# Shaping a nanobody against a PqqD family protein

Our target was a small bacterial protein of the PqqD family. The site we looked at comprised an exposed strand, the loop leading into it, and a neighbouring helical surface.

Target sequence: MNASTGQLDIKFEKNPSVVTRKVAGETILVPITKSIGNEPCLYTLDDTATFLWERLDGQRTGRDLVNELALSYEVGQEQAVTDVQAFLEQLKSVELVRSL

Starting nanobody: QVQLVESGGGLVQAGGSLRLSCAASGYISSDYVMGWFRQAPGKEREGVAAMGSIPFFTLYADSVKGRFTISRDKGKNTVYLQMDSLKPEDTATYYCAAMLLRDLDTGAGQWGQGTQVTVSS

Structure prediction before any mutation:
């Protein structure tokens, strides 16, 4: 049931195959192997996702990400947990992020 | 199950704009993204744009990035595709779809009936 519960204790890093670009204040991820339908695709991150992406360094755990998000964006702890878990699970499902 | 209904298609001159809407009736899981695919006669269906219900990111096909913008109403199951700087090669049937993020490459999910977009030169 709680497949994502252990994420808070796990360290995460960016998949090395993903290229990060900053264009006009937007963070864009360019995965070499991912597409939408039969088209190569680009992921444009919002501010929250950019904040988390920049902290995926192989040293921070999911819990570290939650604490930093809650502090920087003045959101409640429960909301920060929800956002970080959703972020990690979604990006892991398409191999932009990997767990250590 | 969800029913997806597209609207906003039509005929437009090259360089013009159209806005597509997709209304979903029924429940859409928070794990799903909603997005747009298109298919021209004699060609394979291709992805256009997608975004999740928790909008950390927006995906665009390279061919439309900078010209098309996907958006959604907060708290509603409606997504929009704003199409600017339209070209004749954008002519296609546009389909709204809802699916898991990992299924975007295969297109396994729920699909609307499609709306025709025709761009004349």
């Amino acid at each position: 049931m709680n497949a994502s519960t252990g994420q808070l204790d796990i360290k995460f890093e960016k998949n090395p195959s993903v290229v990060t670009r900053k264009v006009a204040g937007e963070t864009i991820l360019v995965p070499i192997t991912k597409s939408i339908g039969n088209e190569p695709c680009l992921y444009t991150l919002d501010d929250t996702a950019t904040f988390l992406w920049e902290r995926l360094d192989g040293q921070r755990t999911g819990r570290d990400l939650v604490n930093e998000l809650a502090l920087s964006y003045e959101v409640g702890q429960e909301q920060a947990v929800t956002d970080v878990q959703a972020f990690l699970e979604q990006l892991k499902s398409v191999e932009l992020v990997r767990s250590l | 199950q969800v029913q997806l209904v597209e609207s906003g298609g039509g005929l437009v001159q090259a360089g013009g704009s159209l806005r597509l809407s997709c209304a979903a009736s029924g429940y859409i899981s928070s794990d799903y993204v909603m997005g747009w695919f298109r298919q021209a006669p004699g060609k394979e269906r291709e992805g256009v744009a997608a975004m999740g219900s928790i909008p950390f990111f927006t995906l665009y096909a390279d061919s439309v990035k900078g010209r098309f913008t996907i958006s959604r109403d907060k708290g509603k199951n409606t997504v929009y595709l704003q199409m600017d700087s339209l070209k004749p090669e954008d002519t296609a049937t546009y389909y709204c779809a809802a699916m898991l993020l990992r299924d975007l490459d295969t297109g396994a999910g729920q699909w609307g009936q499609g709306t025709q977009v025709t761009v004349s030169s």

Every structure and binding effect here came from computation, not measurement. Residues were numbered sequentially along each chain, rather than by an antibody convention.

At the start, the nanobody's CDR2 and adjoining framework ran alongside the target strand, making backbone hydrogen bonds to target P40, L42, T44 and D46. CDR3 reached the target's loop at G37 and its helix at Q90 and V94. All swaps were in the nanobody, and each mutant was built on the best design so far.

## 1. F56D/L59T

We began in CDR2. F56 lay against target D83, A86 and F87 and made a backbone bond to D46, while L59 rested on target Y43.

What F56D/L59T did to predicted binding was weaken it greatly. No reliable bound arrangement emerged. Placing a carboxylate near acidic target residues was plausibly costly, though either swap could have contributed.

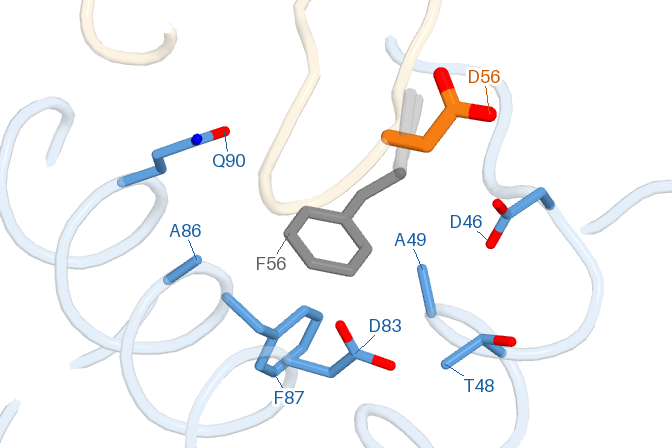
F56D laid onto the earlier pose near target D46, D83 and F87, with the old side chain gray, the new one orange and target residues blue. The close-ups each come from a single predicted structure, whose polar contacts are dashed; the text follows the consensus of the predictions, so the two can differ.

## 2. L101V/L104S

Over in CDR3, L101 touched target Q90 and V94, and L104 shared a backbone hydrogen bond with target G37.

Introduced into the starting design, the pair produced a large loss in computed binding. The nanobody could not be placed with confidence. Both side chains had shrunk, so lost hydrophobic contact was a reasonable guess.

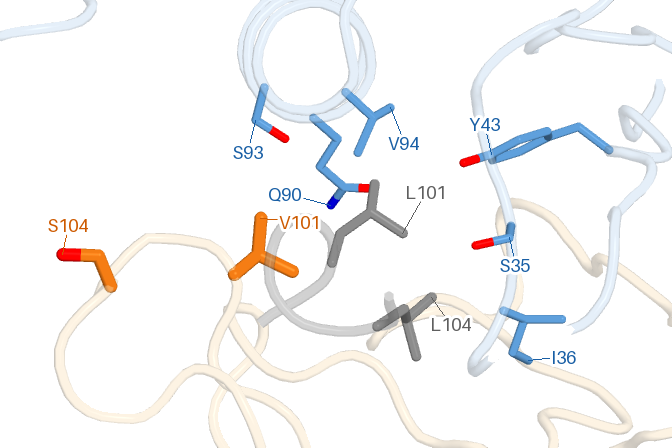
L101V/L104S laid onto the earlier pose, with target I36, Q90 and V94.

## 3. L59R/D105G

This mutant replaced L59, which leaned on target Y43, and D105, which only grazed target S35 and G37.

The predicted change in binding was a steep decrease. There was no trustworthy complex to inspect. Arginine may have suited a hydrophobic contact poorly, or glycine may have loosened CDR3.

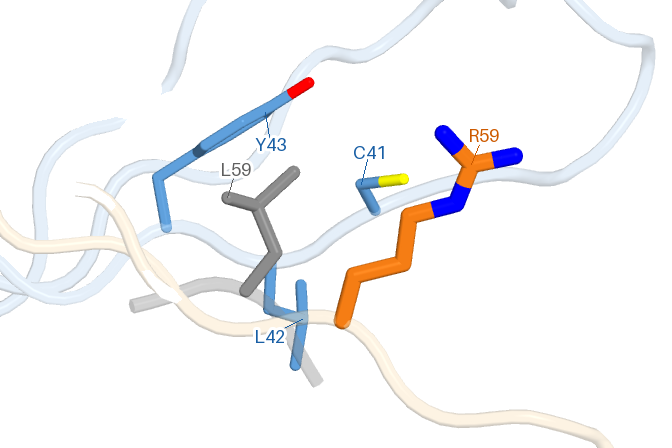
L59R beside target C41, L42 and Y43.

## 4. F56Y/L101P

Both positions here faced the target helix, F56 at D83, A86 and F87, and L101 at Q90 and V94.

With the starting design as the baseline, F56Y/L101P lowered expected affinity. The binding geometry was uncertain. Tyrosine added a hydroxyl to accommodate and proline constrained the backbone, and either might have been responsible.

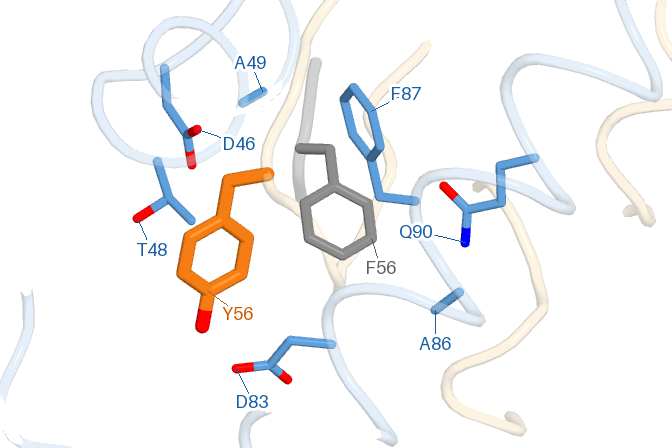
F56Y among target D46, D83, A86 and F87.

## 5. F56L

Now F56 changed alone, trading the ring that met target D83, A86 and F87 for a branched hydrophobic side chain.

What F56L did was weaken modelled binding. No dependable pose was found. Hydrophobic character alone was apparently insufficient, suggesting that the ring's size or flat shape mattered.

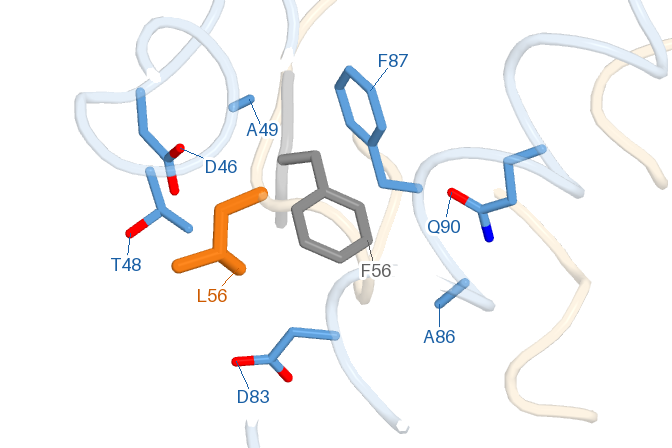
F56L with target A49, D83, A86 and F87.

## 6. I54K/P55G

These two CDR2 residues sat at the rim, where I54 brushed target A86 and Q90, and P55 brushed target D46.

Introduced into the starting design, I54K/P55G produced a gain in predicted binding, and both swaps were carried forward. K54 only skimmed target T82 and G55 still skimmed D46, but nanobody F56 gained contact with target A49. Perhaps glycine let the ring settle, or lysine suited the acidic surroundings; the pair did not separate these ideas.

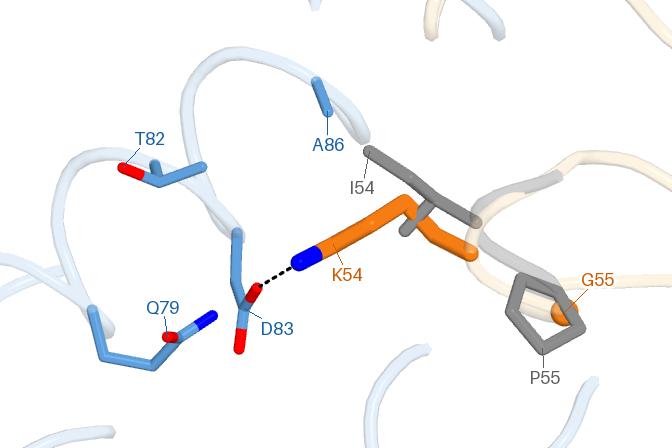
I54K/P55G near target Q79, T82, D83 and A86.

## 7. F57D

Next came F57 in CDR2, whose ring nestled against target Y43, L45, Q90 and L91.

The computed change in binding was a sharp decrease. No convincing complex formed in the model. Burying a charge on this largely hydrophobic patch was probably expensive, on top of losing the ring.

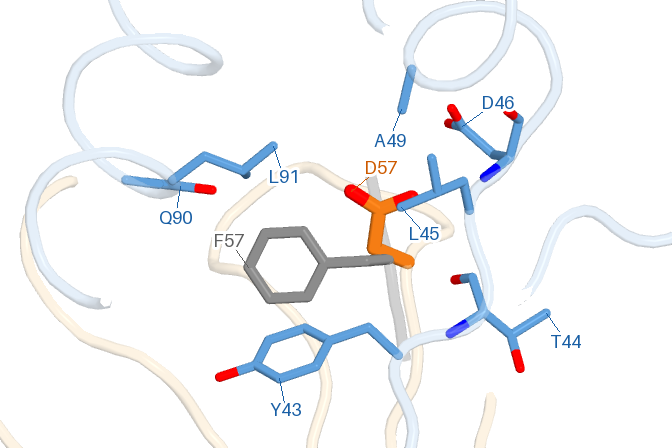
F57D laid onto the earlier pose, with target Y43, L45, Q90 and L91.

## 8. T58A

One position along, T58 was hydrogen bonded to target T44, backbone to backbone.

With the best design so far as the baseline, T58A greatly raised predicted affinity, and it was kept. The backbone bond survived. Nanobody Y60 gained contact with target T44, F56 exchanged target A49 for T48, and F57 lost target L45. A smaller side chain may have let the two strands fit together more comfortably.

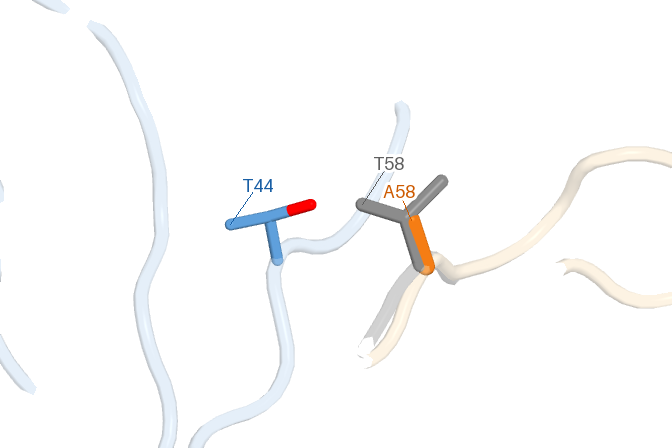
T58A opposite target T44.

## 9. D31S/L59F

D31 in CDR1 had a hydrogen bond to target Q90 involving backbone, and L59 still lay on target Y43.

What D31S/L59F did to modelled binding was weaken it severely. The pose was left unresolved. Phenylalanine could have crowded the strand, or serine could have disturbed the CDR1 contact.

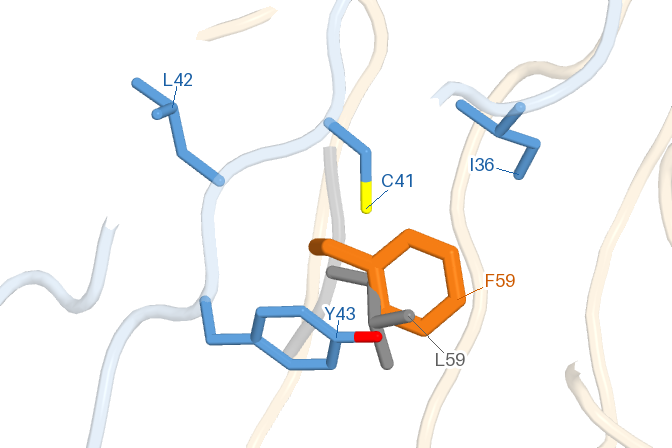
L59F near target I36, C41 and Y43.

## 10. L101F

Here a ring replaced the CDR3 leucine that sat against target Q90 and V94.

Introduced into the best design so far, L101F produced a large loss in predicted binding. F101 touched the same two residues. Elsewhere, nanobody F37 lost target G37 and K54 lost a salt bridge to target D83, while D105 gained one to target K34 and F56 regained target A49. Extra bulk may have shifted the interface, but these mixed changes did not explain so large a drop.

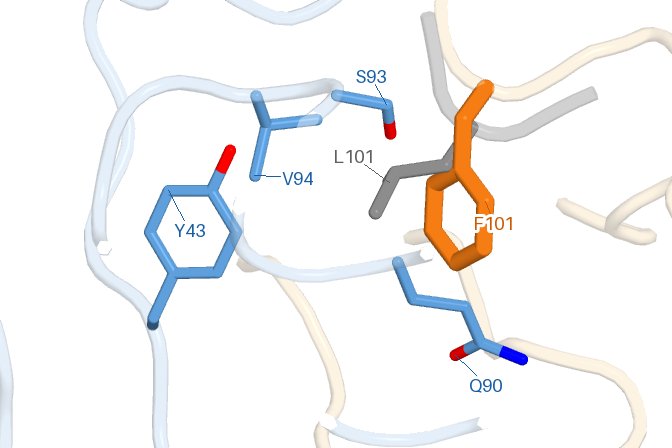
L101F beside target Q90, S93 and V94.

## 11. F57H

This swap put histidine in place of F57, then in contact with target Y43, Q90 and L91.

The expected change in binding was a large decrease. The nanobody had no well-defined placement. Taken with the aspartate result, this suggested that the patch favored a nonpolar partner, and that a smaller, polar ring could not substitute.

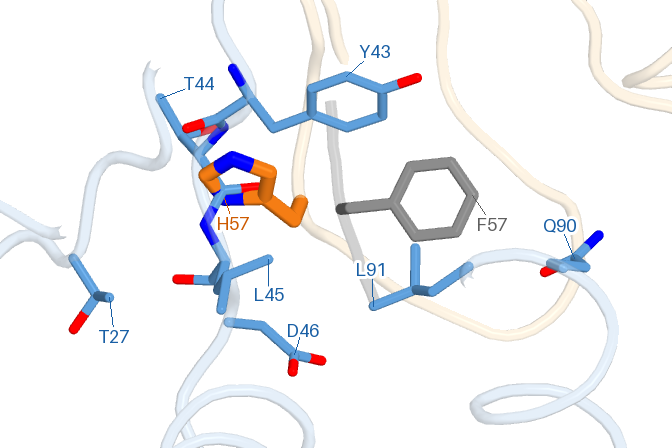
F57H laid onto the earlier pose, with target Y43, L45 and L91.

## 12. A50V

A50, at the start of CDR2, made only glancing contact with target I36.

Against the best design so far, A50V lowered computed affinity substantially. V50 held no steady target contact. Nanobody L59 picked up target I36 and C41, F56 picked up target A49, and F37 lost target G37. The harm was possibly indirect, with valine crowding its own neighbours.

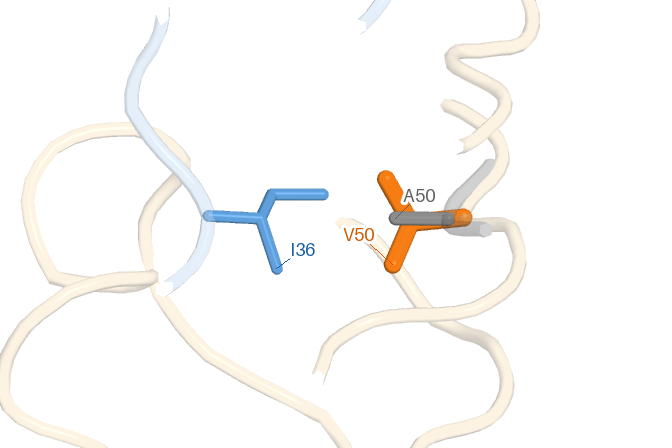
A50V next to target I36.

## 13. F56L/L104T

By now F56 touched target T48, D83 and F87, and L104 touched target I36. Their backbones bonded to target D46 and G37, respectively.

What this pair did to predicted binding was weaken it greatly. No reliable structure resulted. F56L had already hurt alone, and a polar threonine may have added to the cost, although the background had changed since then.

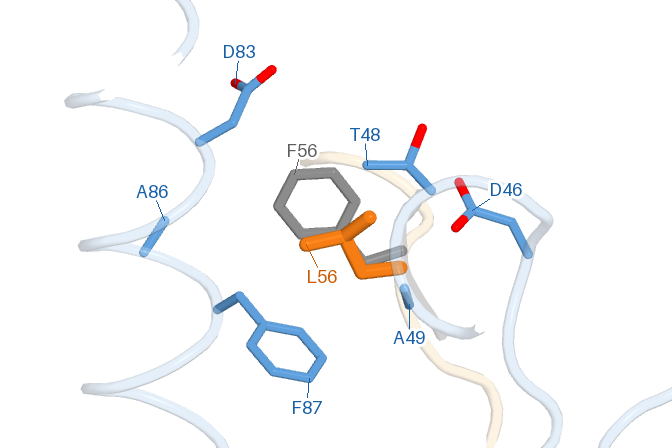
F56L laid onto the earlier pose, with target T48, D83 and F87.

## 14. D31N/L59Y

This mutant neutralised D31, which bonded to target Q90, and enlarged L59, which rested on target Y43.

Introduced into the best design so far, D31N/L59Y produced a heavy loss in modelled binding. Its contacts could not be assigned confidently. As with D31S/L59F, we could not distinguish losing the charge from adding a ring.

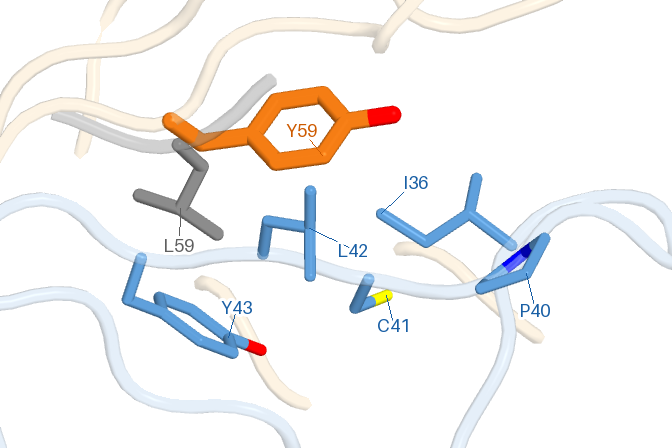
L59Y among target I36, P40, C41 and Y43.

## 15. G52P/L104V

G52 in CDR2 had no lasting target contact. L104 in CDR3 lay against target I36 and made its backbone bond to G37.

The predicted change in binding was an increase, and both swaps were carried forward. P52 now met target Q90, and V104 preserved both of leucine's interactions. Nanobody F37 gained target I36, and F56 gained target A49. K54 traded its contacts with target D83 and A86 for a backbone hydrogen bond to Q90, which F57 stopped touching. Proline may have steadied CDR2, but valine could also have contributed.

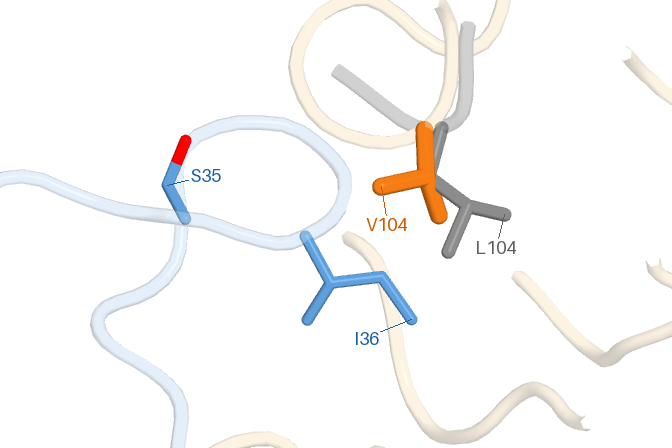
L104V beside target S35 and I36.

## 16. V33A

This swap trimmed V33, a CDR1 residue without any consistent target contact.

With the best design so far as the baseline, V33A left expected affinity about the same, and it was not kept. A33 likewise had no steady partner, and nanobody L59 lost target C41. The position seemed to contribute little directly.

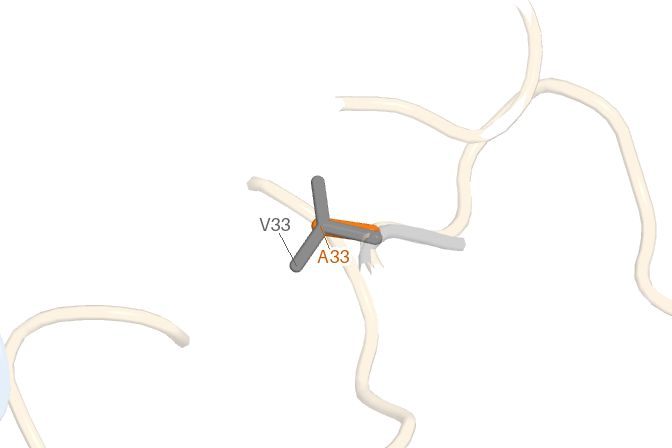
V33A, with no target residue close enough to be drawn.

## 17. L59K/D105H

L59 now lay among target I36, C41 and Y43, while D105 made backbone bonds to target G37 and N38.

What L59K/D105H did to computed binding was weaken it sharply. K59 kept target C41 and Y43 but lost I36, and H105 touched I36 while giving up both bonds. Nanobody F37 and E46 also lost packing against the target loop, though F57 and D62 gained contacts. A looser hold on that loop was a likely cause, with neither swap isolated.

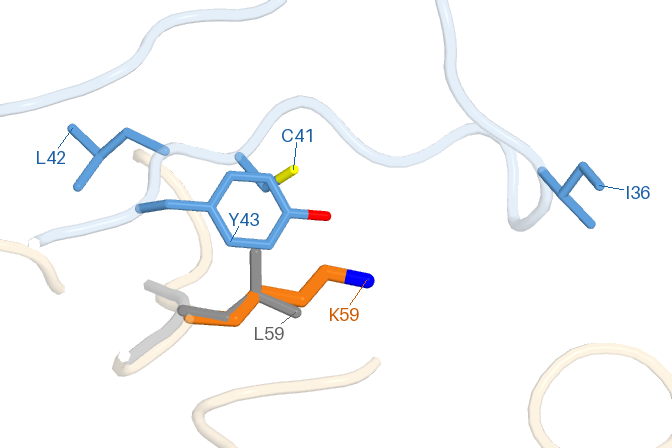
L59K near target I36, C41 and Y43.

## 18. F56I/F57L

These swaps made both CDR2 phenylalanines aliphatic. F56 had touched target T48, A49, D83, A86, F87 and Q90, and F57 had touched target Y43, L45 and L91.

Introduced into the best design so far, the pair produced a large loss in predicted binding. I56 retained the backbone bond to target D46 but packed against only F87 and Q90, and L57 lost target L45. Nanobody K54 and L59 also lost contacts, while A61 gained target E39. The smaller side chains presumably left the surface underfilled.

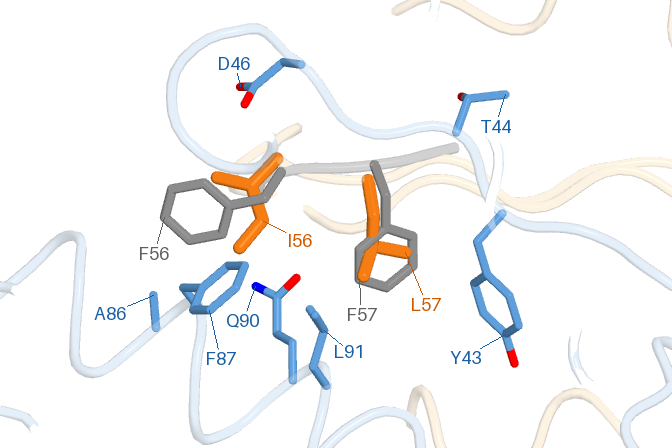
F56I/F57L with target Y43, F87, Q90 and L91.

## What this target wanted

The overall best design carried G52P/I54K/P55G/T58A/L104V. It was predicted to bind far better than the start, with a confidently modelled interface.

Final sequence: QVQLVESGGGLVQAGGSLRLSCAASGYISSDYVMGWFRQAPGKEREGVAAMPSKGFFALYADSVKGRFTISRDKGKNTVYLQMDSLKPEDTATYYCAAMLLRDVDTGAGQWGQGTQVTVSS

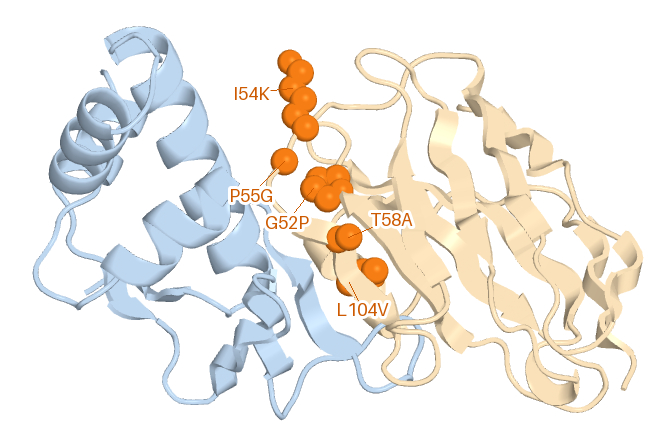
The whole final complex, with the target pale blue, the nanobody pale orange and side chains that differ from the start as orange spheres.

So what did the predictions favor? At the core were nanobody F56, against the target's helices, and F57, on target Y43, L45 and L91. Backbone bonds from nanobody positions 56, 58, 60 and 62 tracked the target strand, flanked by a salt bridge from K65 to target E26. Nanobody F37, G47, V104 and D105 held the target loop around I36 and G37.

Around that core, the predictions favored modest side chains: alanine at 50 and 58, and leucine at 101. Lysine at 54 with glycine at 55 helped, as did proline at 52 with valine at 104, though only the pairs could be credited. Leucine also looked safest at 59, but every replacement there came with a second swap.

The changes to avoid, by these predictions, were replacing either phenylalanine with something smaller or more polar, adding bulk at 50 or 101, and probably disturbing the backbone bonds to the target loop.